Antibody substitutions against a bacterial DUF2442 protein

The target is a bacterial DUF2442 domain-containing protein. Its binding site spans helices, loops and a little strand, mixing aromatic side chains with acidic and basic ones.

Target sequence: MEQLLDVITVTTHTNYTLELVFENGERRIFDMKPFFDKKPFTKLFNSPLFFKASVQYGTVVWPGNLDIAPETLWRRSVPA

Starting antibody Fv: VH: QITLKESGPTLVKPTQTLTLTCTFSGFSLSFPGEEVSWIRQPPGKALEWLASIFGRTFYEYNPSLKSRLTVTKDTSKNQVVLTMTNMDPVDTATYYCARPHPPGFAVWGQGTLVTVSS VL: DIQMTQSPSSLSTSVGDRVTITCRASQDIFSLLAWYQQKPGKAPKLLIYDASKRASGVASRFSGSGSGTDFTFTISSLQPEDVATYFCQQQWELYITFGQGTKLEIK

All structures and binding effects here are computed rather than measured, and they may be mistaken. Antibody residues are marked heavy or light and numbered sequentially along each chain. Each mutant is built on and compared with the current lead, initially the starting design.

1. Q: Heavy Pro103, in CDR-H3, rests against target Trp74 and Arg75, while light Tyr95, in CDR-L3, grazes target Lys38. What is expected of heavy Pro103Glu + light Tyr95Ala?

A: Predicted affinity decreases sharply. The mutant cannot be placed reliably, so its contacts are unknown. Losing a rigid, nonpolar ring beside the target tryptophan may be costly, but neither substitution is tested alone.

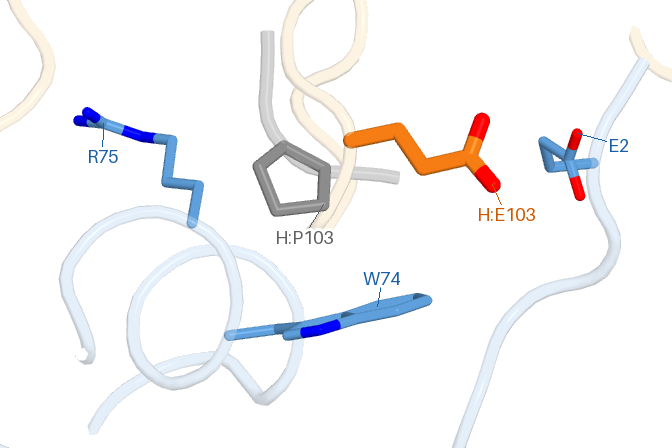
Heavy Pro103Glu, overlaid on the lead's pose, with the old side chain gray, the new one orange, and target Glu2, Trp74 and Arg75 blue. The close-ups each come from a single predicted structure, whose polar contacts are dashed; a bond that most other predictions lack is treated as absent in the text.

2. Q: Light Leu32, in CDR-L1, lies against target Arg76 and Ser77, next to the stretch that heavy Pro103 covers. How does heavy Pro103Asn + light Leu32Tyr fare?

A: It is disfavored by the calculation, and its binding position is uncertain. Both mutants lacking the proline fall behind, suggesting that it shapes the loop, although the larger tyrosine could also crowd the target.

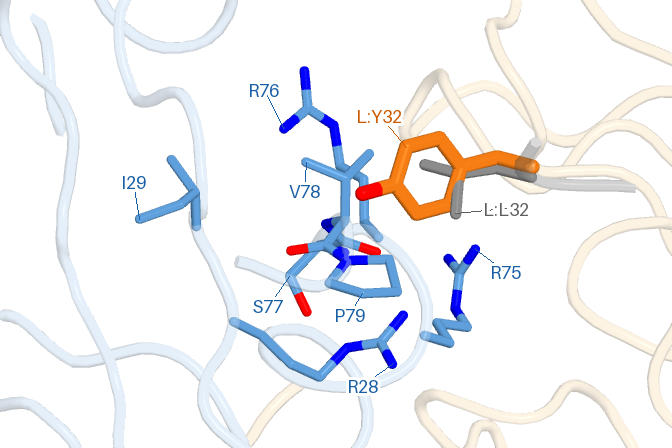
Light Leu32Tyr, overlaid on the lead's pose, near target Arg28, Arg76, Ser77 and Val78.

3. Q: Light Tyr95 makes only glancing contact with target Lys38. What does light Tyr95Gln do alone?

A: It is predicted to be neutral, and the current lead stays. Glutamine brushes the same lysine, so the aromatic ring seems dispensable. Elsewhere, heavy Thr57 gains a hydrogen bond to the backbone of target Asn65, while light Phe30 and Leu32 lose packing contacts.

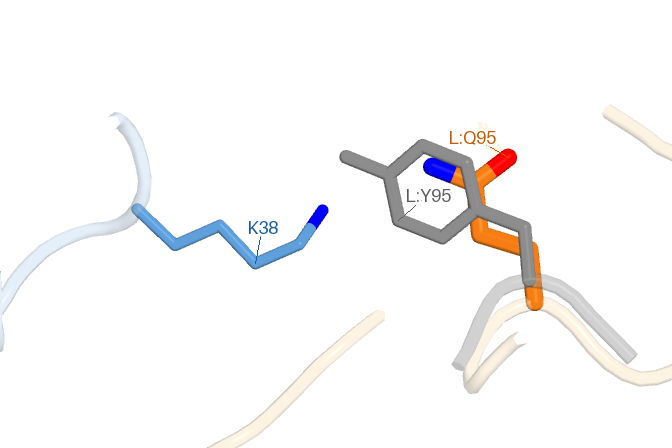
Light Tyr95Gln beside target Lys38.

4. Q: Heavy Gly55, in CDR-H2, skims target Asp67, Ile68 and Ala69. What follows from heavy Gly55Arg?

A: This substitution is predicted to impair binding severely, and no dependable complex emerges. The flanking heavy residues both hydrogen-bond to the target through their backbones, so the loop probably lies too close to admit a long side chain.

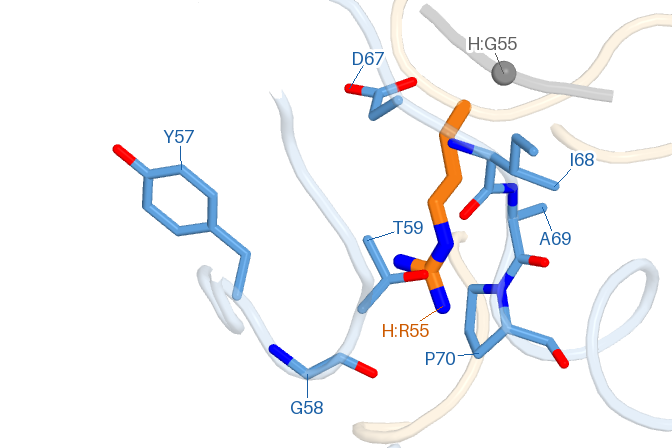
Heavy Gly55Arg, overlaid on the lead's pose, near target Tyr57, Asp67, Ile68 and Ala69.

5. Q: Heavy Arg56, in CDR-H2, hydrogen-bonds to target Asn65 and holds target Asp67 by a salt bridge and a backbone hydrogen bond. Light Lys53, in CDR-L2, sits near the similarly charged target Arg28. How does heavy Arg56Asp + light Lys53Tyr compare?

A: The pair is expected to hurt greatly, and its geometry is unresolved. An aspartate facing target Asp67 would turn attraction into repulsion, plausibly outweighing any relief from removing the lysine.

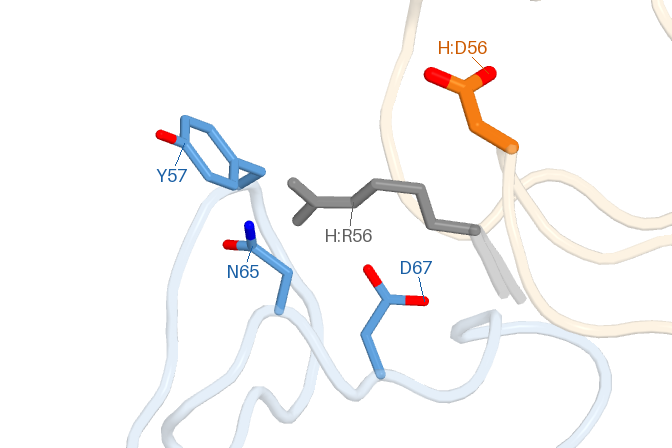
Heavy Arg56Asp, overlaid on the lead's pose, near target Tyr57, Asn65 and Asp67.

6. Q: What happens with heavy Gly55Glu, which places an acid where glycine skims target Asp67 through Ala69?

A: The calculation strongly disfavors it and finds no trustworthy placement. Since both charges fare badly here, the likelier cause is side-chain bulk or a backbone shape that only glycine adopts easily.

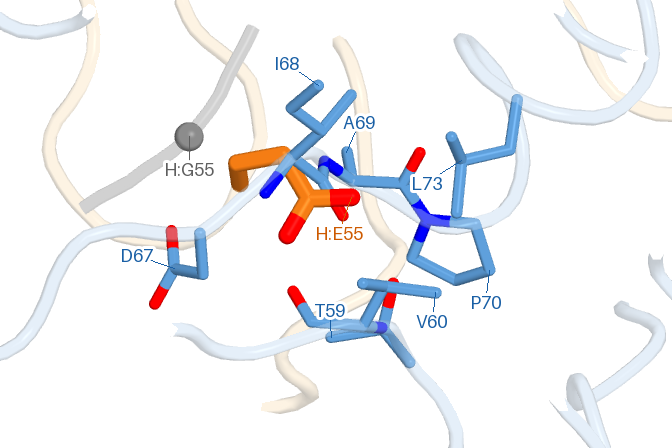
Heavy Gly55Glu, overlaid on the lead's pose, near target Thr59, Asp67, Ile68 and Ala69.

7. Q: Heavy Glu35, in CDR-H1, hydrogen-bonds to target Glu71 and Thr72 and forms a salt bridge with target Arg75. Heavy Arg99, in CDR-H3, pairs with the charge of target Glu71. What is the effect of heavy Glu35Gln + heavy Arg99His?

A: There is a large decrease in predicted affinity. No reliable structure shows the new contacts, but two largely uncharged replacements would give up the salt bridges. Their separate costs are unknown.

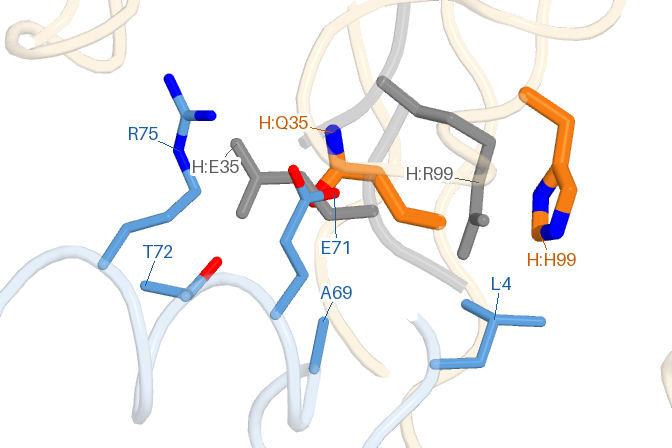
Heavy Glu35Gln + heavy Arg99His near target Glu71, Thr72 and Arg75.

8. Q: Light Glu93, in CDR-L3, has no consistent contact with the target. What does light Glu93Gly do?

A: It is predicted to improve binding, and this mutant becomes the current lead. Glycine just reaches target Arg75 and Arg76, while light Trp92 loses its packing against target Arg76 in this model. These contacts do not explain the gain; a more flexible loop may settle more easily.

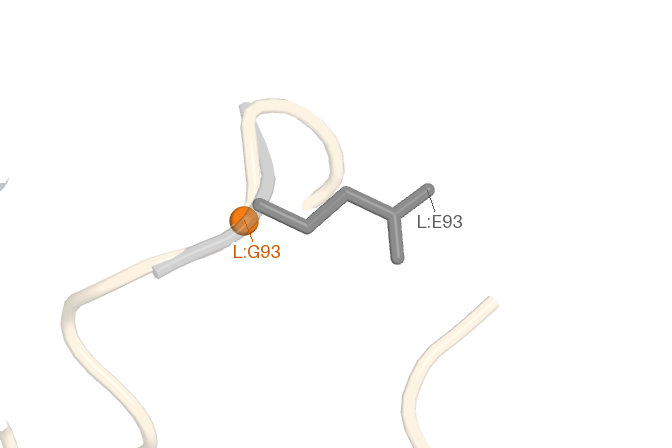
Light Glu93Gly, with no target residue near enough to draw.

9. Q: Heavy Glu34, in CDR-H1, lies close to another acid, target Glu71, and light Tyr95 now hydrogen-bonds to target Lys38. How does heavy Glu34Val + light Tyr95Gln fare?

A: Predicted affinity increases, and both substitutions enter the current lead. Valine lightly touches target Ala69 and Glu71, while glutamine makes no lasting contact. Relief of charge repulsion is the likely reason, since light Tyr95Gln alone is neutral in mutant 3, though on an earlier background.

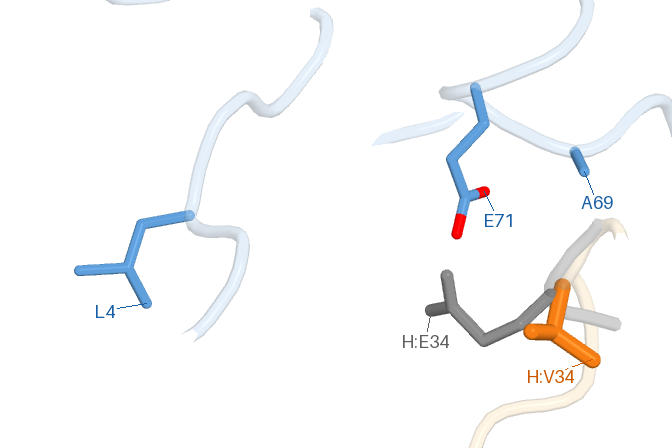
Heavy Glu34Val near target Leu4, Ala69 and Glu71.

10. Q: Heavy Arg56 forms its salt bridge with target Asp67. Light Trp92, in CDR-L3, leans on target Asp31 and Arg76, with a backbone hydrogen bond to the latter. What is expected of heavy Arg56Thr + light Trp92Leu?

A: Predicted binding is essentially unchanged, so the current lead stays. Both positions keep their backbone hydrogen bonds, and threonine adds a side-chain hydrogen bond to target Asp67. That bond may offset the lost salt bridge, and the tryptophan ring appears nonessential.

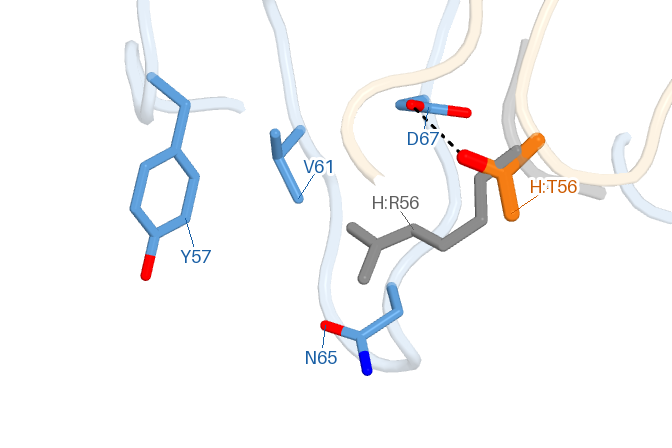
Heavy Arg56Thr near target Tyr57, Val61, Asn65 and Asp67.

11. Q: With the same residues facing target Asp67 and Arg76, how does heavy Arg56Ala + light Trp92Met compare?

A: This pair is predicted to be deleterious. Only the backbone hydrogen bonds remain at these positions. Unlike arginine or threonine, alanine offers target Asp67 no polar side chain, which may explain the loss, though methionine could contribute.

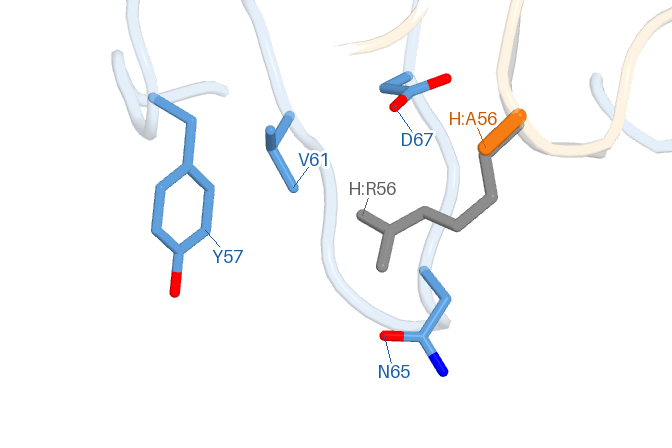
Heavy Arg56Ala near target Tyr57, Val61, Asn65 and Asp67.

12. Q: Light Trp92 contacts target Asp31 and Arg76, and light Gly93 grazes target Arg75. What follows from light Trp92Phe + light Gly93Glu?

A: Predicted affinity decreases steeply. Phenylalanine keeps the backbone hydrogen bond and glutamate brushes target Arg76. Farther off, heavy Glu35 and Glu60 lose packing, while heavy Arg56 and Thr57 gain hydrogen bonds to target Asn65. Undoing mutant 8 probably accounts for part of the drop, but the smaller ring may matter too.

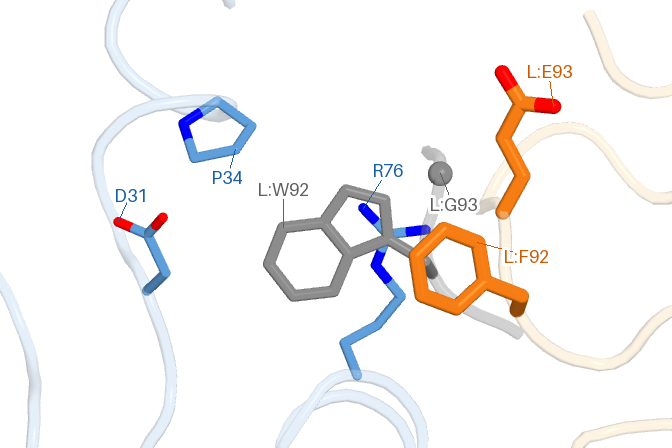
Light Trp92Phe + light Gly93Glu near target Asp31, Pro34 and Arg76.

13. Q: Heavy Glu35 engages target Thr72 and Arg75, while heavy His101, in CDR-H3, rests on target Gln3. What does heavy Glu35Ser + heavy His101Asp do?

A: It is strongly disfavored by the calculation, with no credible binding arrangement. Serine cannot keep the salt bridge, and aspartate may be repelled by nearby target Glu2; this mutant cannot separate those effects.

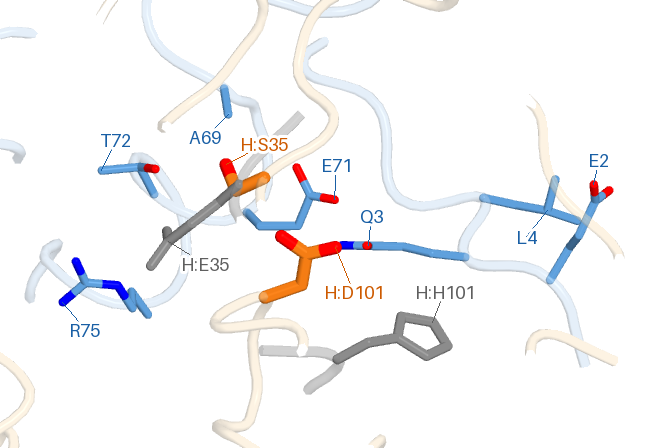
Heavy Glu35Ser + heavy His101Asp, overlaid on the lead's pose, near target Glu2, Gln3, Thr72 and Arg75.

14. Q: Heavy Glu35 pairs with target Arg75, and light Phe30, in CDR-L1, sits against target Val78. How does heavy Glu35Lys + light Phe30Met fare?

A: It is expected to hurt binding badly. The antibody docks differently, with lysine bonding to target Asn65 and Asp67 and methionine meeting target Pro48 and Leu49. Repulsion between the lysine and target Arg75 may drive the move, and the new contacts apparently do not compensate.

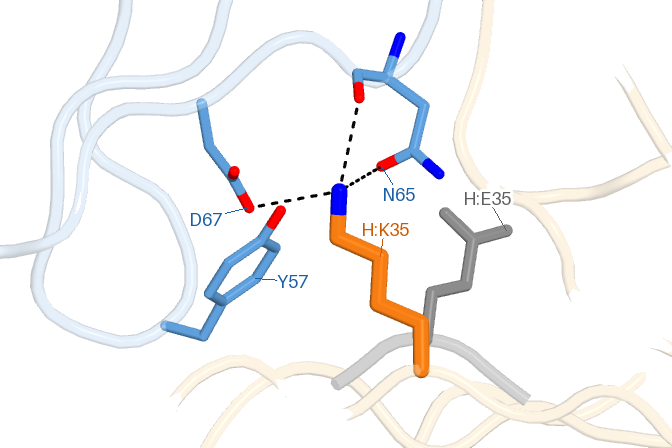
Heavy Glu35Lys, with the old binder overlaid on the new pose, near target Tyr57, Asn65 and Asp67.

15. Q: Heavy Phe54, in CDR-H2, shares a backbone hydrogen bond with target Ala69 and touches target Thr72. Heavy Glu35 contacts target Thr72 and Arg75. What is the effect of heavy Glu35Ser + heavy Phe54Leu?

A: The pair is predicted to be beneficial and joins the current lead. Serine hydrogen-bonds to target Glu71, and leucine keeps the backbone bond. The antibody shifts, bringing heavy Phe31 against target Tyr57 and heavy Pro32 against target Val61 and Asp67, while heavy Glu60 and Pro100 lose packing. The smaller side chains may together permit this fit. Because mutant 13 carries the same serine, its loss probably reflects heavy His101Asp, or the serine's need for leucine alongside it.

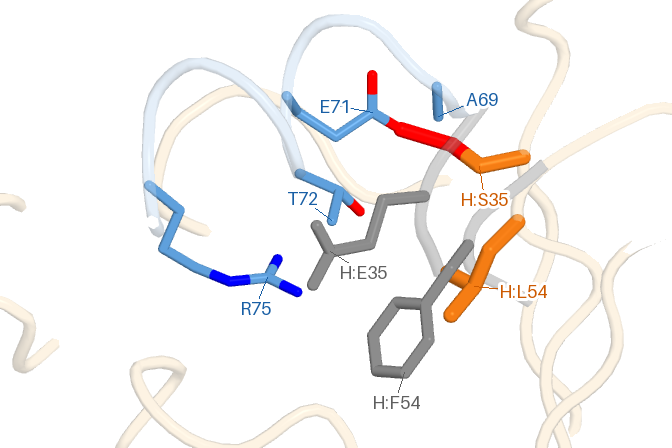
Heavy Glu35Ser + heavy Phe54Leu near target Ala69, Glu71, Thr72 and Arg75.

16. Q: Heavy Arg56 bonds to target Asn65 and Asp67, and heavy Phe58, also in CDR-H2, nestles among target Phe35, Lys38, Pro40 and Phe41. What is expected of heavy Arg56Ser + heavy Phe58Arg?

A: It is predicted to impair binding greatly, and the complex cannot be modelled with confidence. Arginine would put a positive charge in a largely nonpolar patch beside a lysine, a likely penalty, while serine would give up the salt bridge.

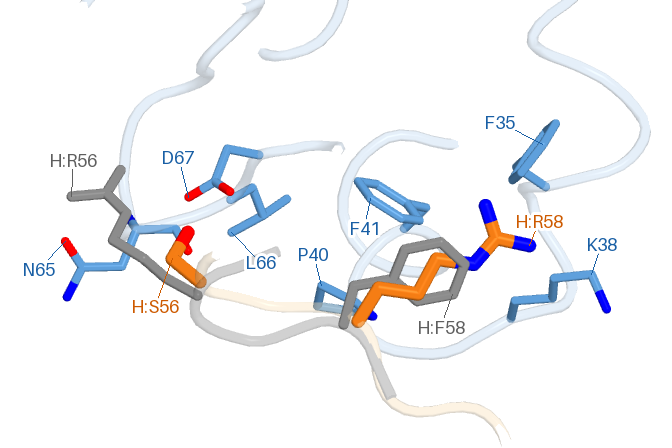
Heavy Arg56Ser + heavy Phe58Arg, overlaid on the lead's pose, near target Phe35, Lys38, Phe41 and Asp67.

The best design overall is mutant 15, carrying heavy Glu34Val + Glu35Ser + Phe54Leu and light Glu93Gly + Tyr95Gln. The calculation strongly favors it over the start and models its interface confidently.

Final sequence: VH: QITLKESGPTLVKPTQTLTLTCTFSGFSLSFPGVSVSWIRQPPGKALEWLASILGRTFYEYNPSLKSRLTVTKDTSKNQVVLTMTNMDPVDTATYYCARPHPPGFAVWGQGTLVTVSS VL: DIQMTQSPSSLSTSVGDRVTITCRASQDIFSLLAWYQQKPGKAPKLLIYDASKRASGVASRFSGSGSGTDFTFTISSLQPEDVATYFCQQQWGLQITFGQGTKLEIK

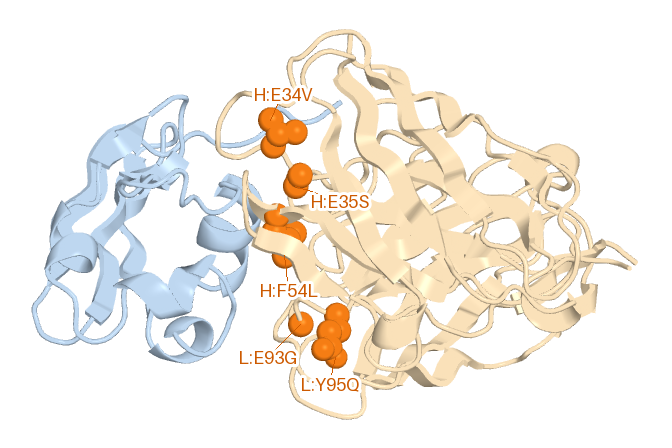
The final complex, with the target pale blue, the antibody pale orange and side chains that differ from the start as orange spheres.

The predictions favor an interface anchored by CDR-H2: an aromatic heavy Phe58 in the patch around target Phe35 and Phe41, glycine at heavy 55, and a side-chain hydrogen-bond donor, arginine or threonine, at heavy 56 for target Asp67. Near target Glu71 and Thr72, they favor uncharged valine at heavy 34 and the smaller pair of serine at heavy 35 and leucine at heavy 54, with heavy Phe31 and Pro32 against target Tyr57. Light Gln91 and Trp92 hold target Arg75 and Arg76 through backbone hydrogen bonds, with glycine preferred over glutamate at light 93.

The calculation disfavors long, charged side chains at heavy 55. On the weaker evidence of paired substitutions, it also argues against acids at heavy 56 or 101, positive charges at heavy 35 or 58, and replacing heavy Arg99 or Pro103.